The target is a bacterial protein annotated as phosphoribosylpyrophosphate synthetase, and the sequence used may cover just one domain.

Target sequence: MEKETLAQTVERLTAAGYTEDYRAEREGLRAVKAGCVHAPEDLFIEEVARFEGASDPDEQAAVFALRCVHGARGTWTVAYGPAIDPLDAEMAQRLRDRRPERQSLEPSSPT

Its binding site spans a few strands, a helix and the neighbouring loops, mixing nonpolar patches with charged side chains. A 78-residue minibinder meets it mainly through the first and third of its own helices.

Starting binder: DDEDDEGNFNLVLDIINFTKNSWAIAFPGSPEVREVLRDLEAFLASGDISLEELRRYWRRLIRRLNRIYRRLKRRRRQ

Structure prediction before any mutation:
């Protein structure tokens, strides 16, 4: 099978370690399980899966596999269609897309 | 710096193309939607688009499409 459903994609990503659940808010993407909000510039896209109209249970959608510089990995599901939330649209464009670029990271400085 | 802009440019472009396809599927017979999508294709084909220009276009596109959506929703309620 060359194409996964949305649910299968989320299950695969969760099994791969993308266990956080991200949601857009005015100030950034909320890590729902951890209870904190990340600036979109601190989130890296590692995979994007797109689901076109007729294949979604109700709507067209995209699933983002995101990694935070602070270690949290999770998924963010965006409903794409005529009623797209402008907040989702704004946040999506601000994510950092460094697929498959390796980031030169130094150990975190203690604060 | 420029490498971050290049990655973000490709992201925004992907989002715009996905949105274009979504609207074409949702409103295939709407003259207003066809006009917007035609203008979008012309903009994307122009070349040498900066990240700032693409982000500005995206914001204008969403505003324009939202206005069309509200008109279409209002007419169908009649």
């Amino acid at each position: 099978m060359e194409k996964e459903t949305l649910a299968q994609t989320v299950e695969r990503l969760t099994a791969a370690g993308y266990t956080e659940d991200y949601r857009a808010e005015r100030e950034g993407l909320r890590a729902v399980k951890a209870g904190c909000v990340h600036a979109p510039e601190d989130l890296f896209i590692e995979e994007v899966a797109r689901f076109e109209g007729a294949s979604d249970p109700d709507e067209q959608a995209a699933v983002f596999a995101l990694r935070c510089v602070h270690g949290a990995r999770g998924t963010w599901t965006v409903a794409y269609g005529p009623a797209i939330d402008p907040l989702d649209a704004e946040m999506a464009q601000r994510l950092r897309d460094r697929r498959p670029e390796r980031q030169s990271l130094e150990p975190s400085s203690p604060t | 710096d420029d490498e971050d802009d290049e990655g973000n440019f490709n992201l925004v472009l992907d989002i715009i193309n996905f949105t274009k396809n979504s609207w074409a599927i949702a409103f295939p017979g709407s003259p207003e939607v066809r006009e917007v999508l035609r203008d979008l294709e012309a903009f994307l084909a122009s070349g040498d688009i900066s990240l700032e220009e693409l982000r500005r276009y995206w914001r204008r596109l969403i505003r324009r499409l939202n206005r069309i959506y509200r008109r279409l929703k209002r007419r169908r309620r009649q």

All structures and effects on binding described here are computed, not measured. Each candidate alters the binder and is compared with the working design, the highest-ranked sequence up to that point.

What happens with A26→P, at the end of the binder's first helix?

Prediction: The candidate ranks worse. A26 rests against the target's P82, while the proline version yields no reliable complex. Proline lacks a backbone NH and restricts the chain's shape, so it may distort this end of the helix. Alanine stays.

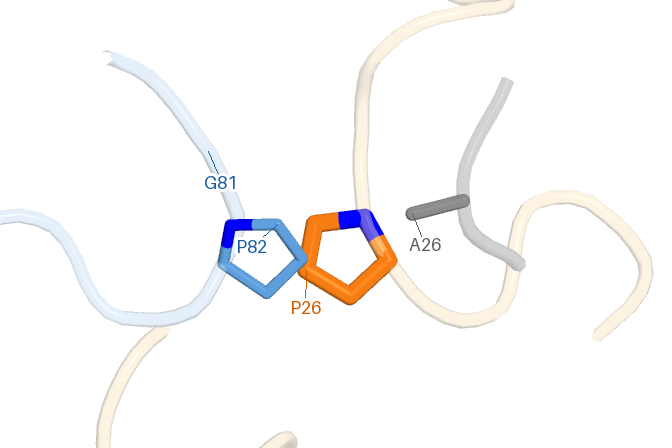
A26→P, overlaid on the earlier design's pose near target G81 and P82, with the old side chain gray, the new one orange and target residues blue. Each close-up shows one of several predicted models, with close polar atoms joined by dashes; a bond that most other predictions lack is treated as absent in the text.

How does the neighbouring change I25→M fare?

Prediction: The ranking is about the same. Isoleucine and methionine both only graze the target's Q60, so exchanging these nonpolar side chains probably matters little. Elsewhere, binder N66 settles against target P86 without evident benefit. I25 is retained.

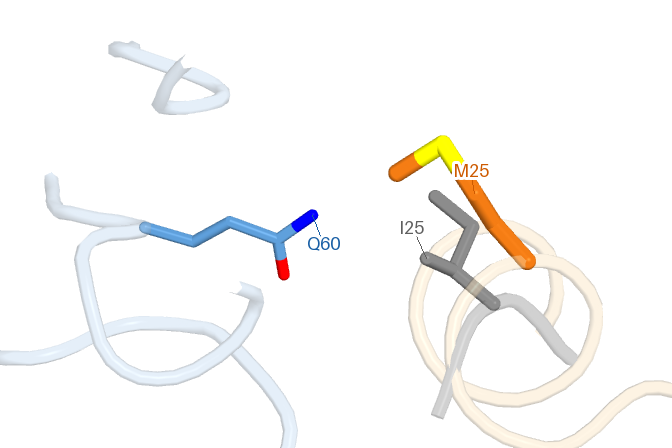
I25→M beside target Q60.

What does G7→Y do near the start of the first helix?

Prediction: It is expected to reduce affinity. G7 only brushes the target's D97, and with tyrosine the complex cannot be placed with confidence. A rigid aromatic ring may be a poor match for this highly charged target loop. The change is dropped.

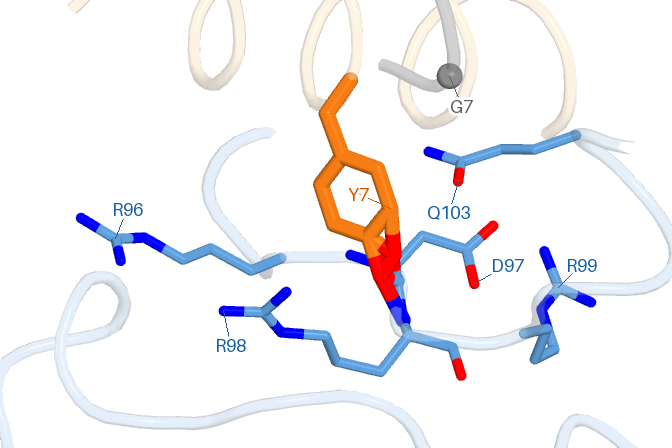
G7→Y near target R96, D97, R98 and R99.

One position along, what is the effect of N8→T?

Prediction: Threonine is predicted to diminish binding. N8 lies lightly against target L95, R96 and D97, and the candidate has no dependable binding geometry. Branching close to the backbone may suit this spot poorly, though such faint contacts leave the cause uncertain. N8 remains.

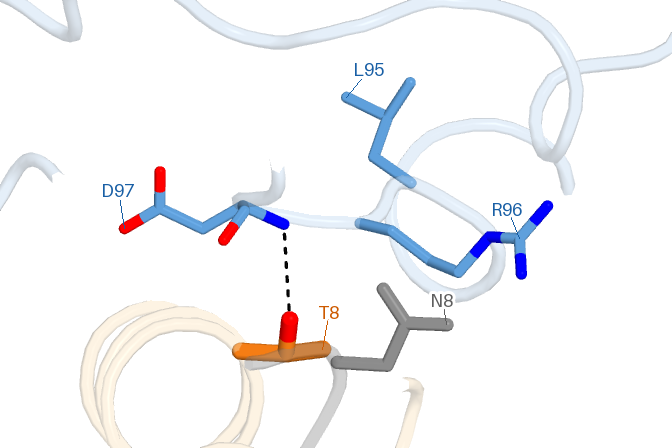
N8→T near target L95, R96 and D97.

How does F18→W, midway along the first helix, compare?

Prediction: This candidate ranks better. F18 lies against target R50, A61 and Y80. Tryptophan keeps R50 and Y80 and reaches V48 in place of A61, while binder T19 and the backbone of I15 gain hydrogen bonds to target Y80. The broader ring probably covers the strand surface more fully. W18 enters the working design.

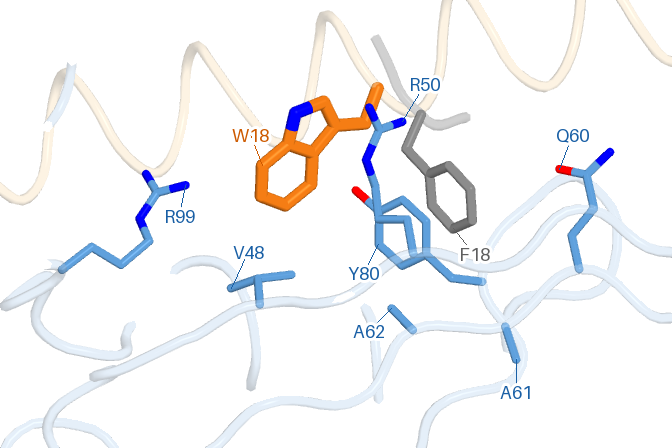
F18→W among target V48, R50, A61 and Y80.

Does D4→E, near the binder's N-terminus, make a difference?

Prediction: Expected affinity hardly moves. Both acids form salt bridges with target R96 and R98, suggesting that charge matters more here than length. Glutamate gives up aspartate's close packing with R96, and binder T19 loses its hydrogen bond to target Y80. D4 is kept.

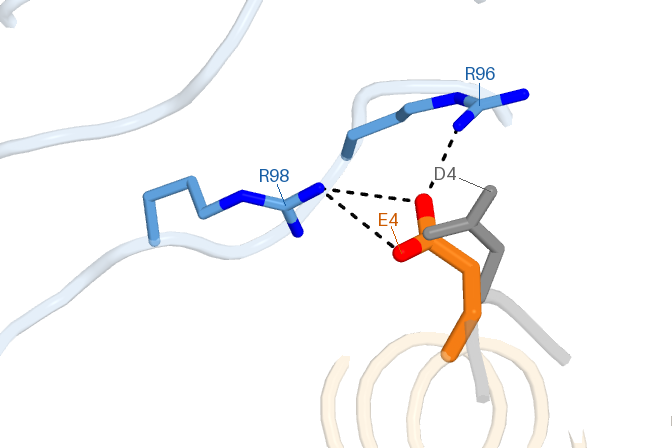
D4→E with target R96 and R98.

What follows from N66→Q in the third helix?

Prediction: The candidate ranks level with the working design. N66 skims target I84 and P86, whereas the longer glutamine sits against P86. Binder T19 again loses its bond to target Y80. A polar amide may gain little from touching a nonpolar proline ring, and the change is not adopted.

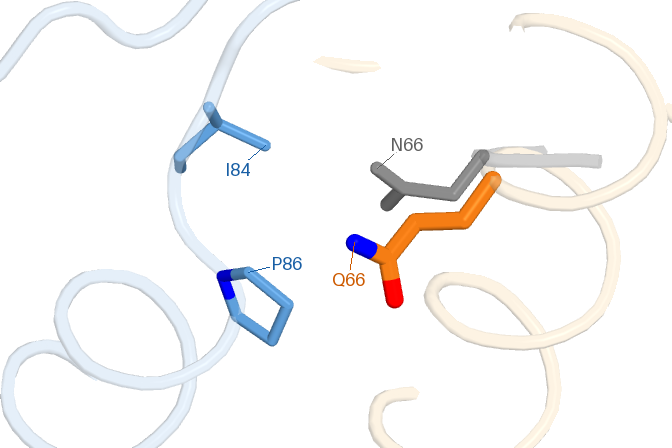
N66→Q near target I84 and P86.

What if V12→P in the first helix is combined with R55→H in the third?

Prediction: The pair ranks far worse. Both original residues lie against the target's Q93, and R55 also hydrogen-bonds to its side chain and backbone. No trustworthy complex emerges after the changes. Proline could disrupt the helix and histidine may be too short for those bonds, but their effects cannot be separated. Both are discarded.

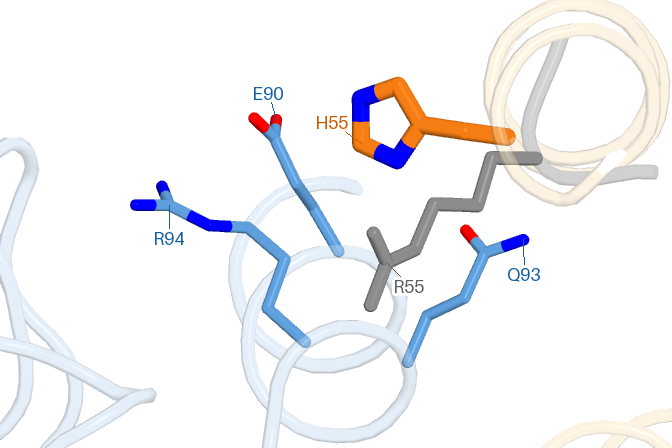
R55→H near target E90, Q93 and R94.

How does the binder respond to G7→R?

Prediction: Arginine is predicted to boost binding. Where glycine scarcely reaches target D97, arginine lies along it and hydrogen-bonds to the backbone of target R99, despite the like charge of target R98 nearby. Since tyrosine ranks worse here, the benefit plausibly comes from a flexible hydrogen-bond donor rather than from bulk alone. R7 is carried forward.

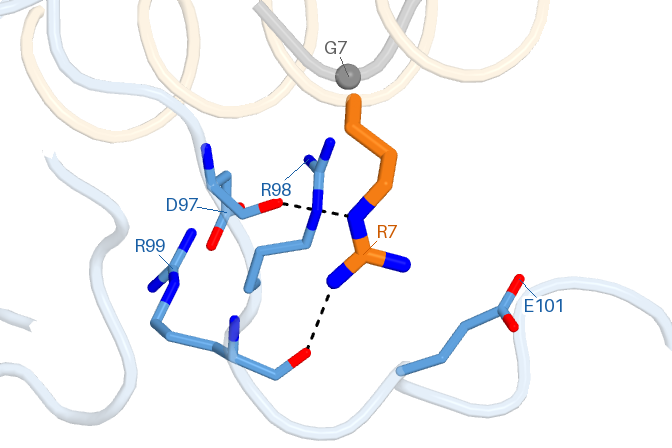
G7→R with target D97, R98, R99 and E101.

What comes of N8→D together with T19→I, both in the first helix?

Prediction: Together they are expected to enhance affinity. In place of asparagine's glancing contacts, D8 makes a salt bridge with target R98 and a hydrogen bond to the backbone of target D97. I19, like threonine, only grazes target Y80, and it also brushes I84.

Binder D4, W18 and I25 gain packing with target R98, A62 and P57, respectively. Binder I15 leaves target Q93, and salt bridges from binder D14 to target R99 and binder R59 to target E90 disappear. An acid facing an arginine-rich loop is an appealing explanation, but neither change is tested alone. Both join the working design.

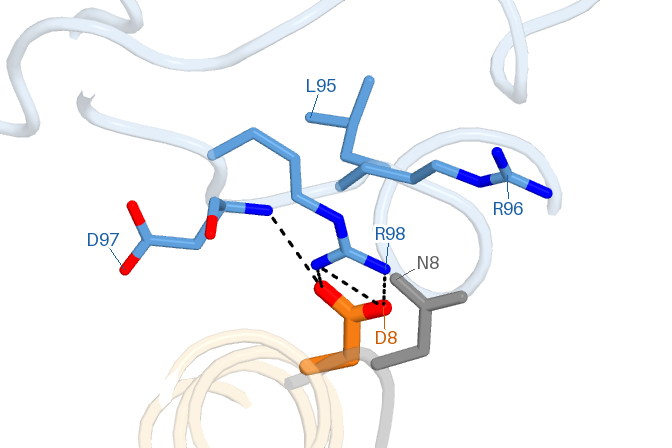
N8→D beside target L95, R96, D97 and R98.

Where do D8→P and S22→T, in the same helix, leave the design?

Prediction: They are predicted to diminish binding sharply. D8 holds target R98 and the D97 backbone, while S22 hydrogen-bonds to target Q60 and lies against Y80. The candidate has no convincing bound arrangement. Proline removes the charge and may strain the helix, and threonine's extra methyl could crowd its neighbours. Either might be responsible, and neither is kept.

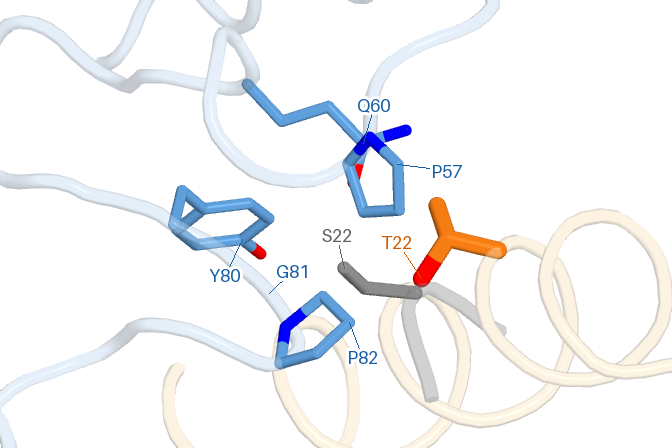
S22→T near target P57, Q60, Y80 and P82.

What is the result of W58→F with N66→L in the third helix?

Prediction: The combination ranks better. F58 preserves tryptophan's packing against target A89 and Q93, though it cannot make the hydrogen bond to the A89 backbone. L66 rests on target P86, which asparagine hardly reaches, and its nonpolar side chain plausibly suits that ring better than an amide does.

Elsewhere, binder R7 bonds to the target D97 backbone, binder D8 pairs with target R96, and binder I15 regains target Q93, while binder I25 leaves target P57. The credit cannot be divided, and both changes go forward.

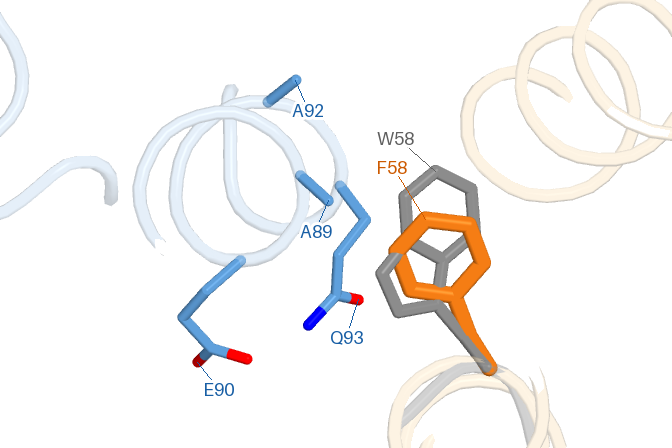
W58→F against target A89, E90, A92 and Q93.

What does W18→V do in the middle of the first helix?

Prediction: A large drop in affinity is expected. W18 spans target V48, R50, A62, F64 and Y80, of which valine retains only Y80. Binder I15 and I19 move against that tyrosine, but links from binder D8, I15 and S22 to target R96, Q93 and Q60, respectively, are lost. Valine seems too small to cover the strands, so tryptophan stays.

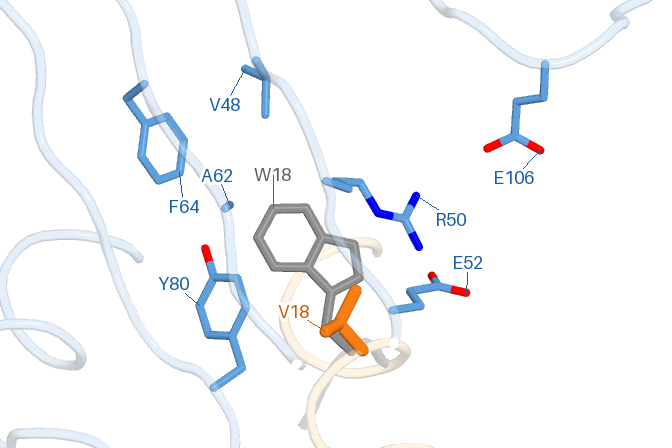
W18→V with target V48, R50, A62, F64 and Y80.

How do L11→F and I15→F, a helical turn apart, perform together?

Prediction: The pair is predicted to boost binding. Position 11 keeps target I45 and D97 and trades L95 for F64. Position 15 keeps target A92 and trades Q93 for A89. Binder R7 loses its bond to the target D97 backbone. The rings may fill the nonpolar space between the target's strands and helix more completely, although their separate contributions are unknown. Both are adopted.

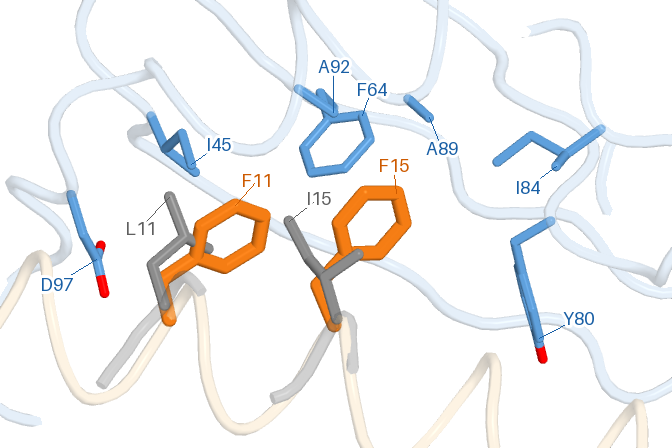
L11→F and I15→F among target I45, F64, A89, A92 and D97.

What about W23→F in the first helix with E41→D in the second?

Prediction: The ranking is essentially unchanged. Either aromatic residue at position 23 rests on target P82, suggesting that the smaller ring suffices. Neither acid at position 41 makes a lasting contact with the target. Binder F15 also reaches target I84, but the working design remains as it is.

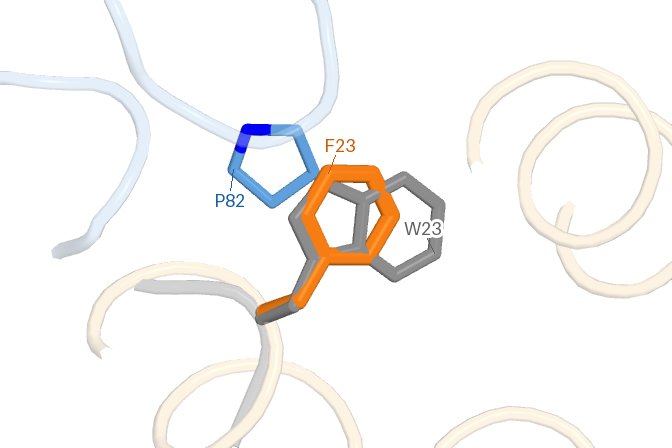
W23→F beside target P82.

What happens when F11→L and W18→F restore two starting residues?

Prediction: This candidate ranks far worse. L11 exchanges target F64 for L95, and F18 keeps target Y80 while losing V48, R50 and A62. Binder F15 shifts from target A89 toward F64 and Y80, and binder Y69 leaves target A83. Thinner coverage of the strands fits the earlier results at position 18, though the leucine may also contribute. F11 and W18 are retained.

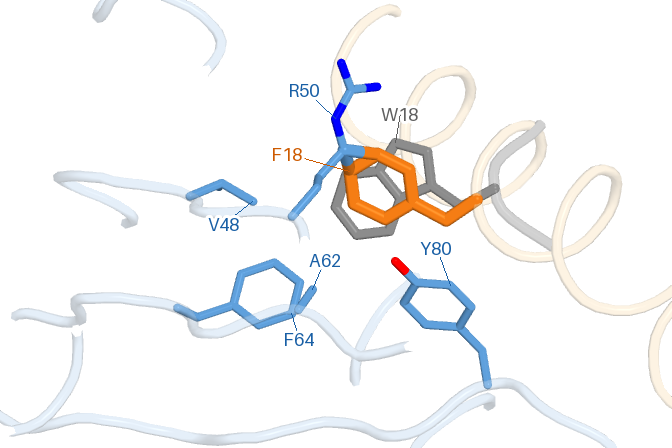
W18→F with target V48, R50, A62, F64 and Y80.

How do E6→R and I25→R, at opposite ends of the first helix, affect the design?

Prediction: Little difference in binding is expected. E6 has no stable target partner, and R6 only brushes target E101. R25 replaces isoleucine's packing on target P57 with a hydrogen bond to the backbone of target A54, perhaps an even trade at the rim of the site. Neither change is carried forward.

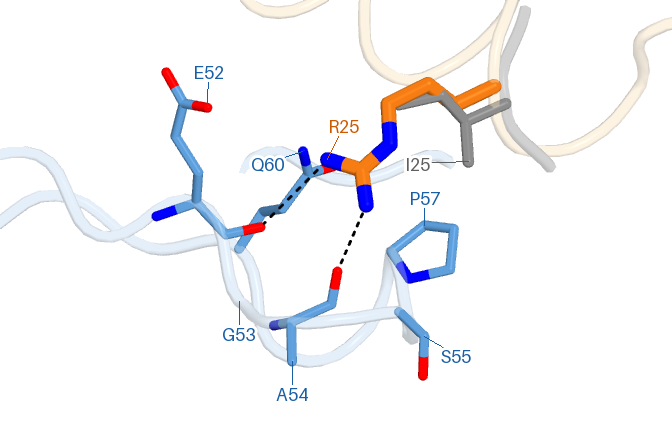
I25→R near target A54, P57 and Q60.

What is the effect of F58→K in the third helix?

Prediction: Lysine is expected to reduce affinity greatly. F58 lies against target A89 and Q93, and without it no reliable complex is obtained. Both tryptophan and phenylalanine cover this part of the target's helix, so a slender, charged side chain is probably a poor substitute for a flat ring. F58 stays.

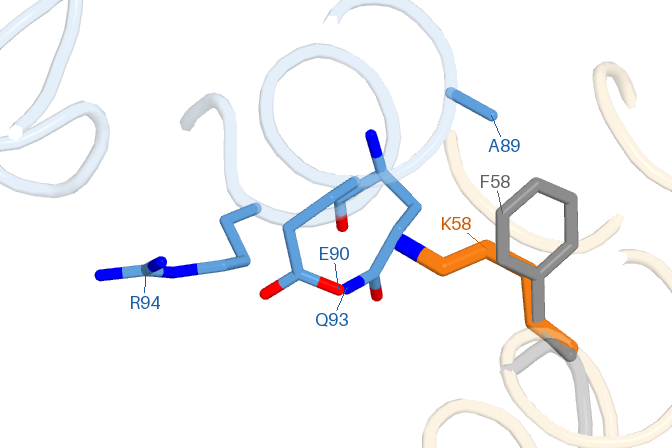
F58→K, overlaid on the earlier design's pose near target A89, E90, Q93 and R94.

The best design overall carries G7→R, N8→D, L11→F, I15→F, F18→W, T19→I, W58→F and N66→L. It ranks far better than the starting binder, and its interface is predicted with confidence.

Final binder: DDEDDERDFNFVLDFINWIKNSWAIAFPGSPEVREVLRDLEAFLASGDISLEELRRYFRRLIRRLLRIYRRLKRRRRQ

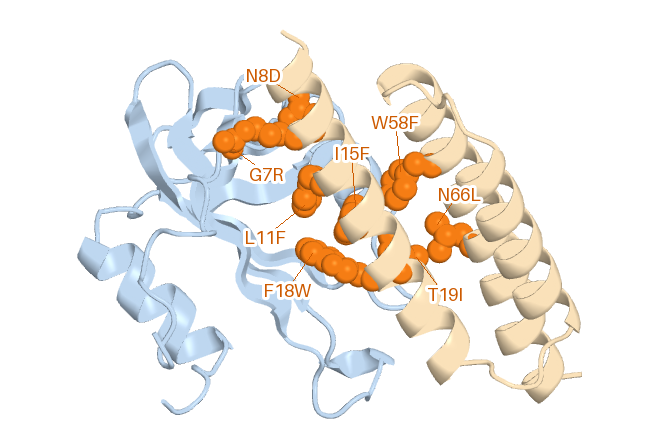
The whole final complex, with the target pale blue, the binder pale orange and side chains that differ from the start as orange spheres.

For this target, the predictions favor an aromatic stripe along the binder's first helix. Its best-supported member is W18, covering target V48, R50, A62 and Y80. Beside it, F11 meets target I45 and F64, and F15 meets target A89 and A92. The target's charged loop calls for polar partners: acids at binder positions 4 and 8 facing R96 and R98, and arginine at 7 reaching the R99 backbone.

On the target's helix, the favored design places an aromatic ring at binder position 58 against A89 and Q93, with L66 on target P86, and V12 and R55 on target Q93. Binder S22 hydrogen-bonds to target Q60, while an aromatic at 23 and alanine at 26 rest on target P82. Binder positions 6, 25 and 41 appear tolerant of the changes tried.

The predictions argue against smaller side chains at binder position 18, lysine at 58, tyrosine at 7 and threonine at 8. They also disfavor proline in the first helix, shown alone at 26 and only alongside other changes at 8 and 12.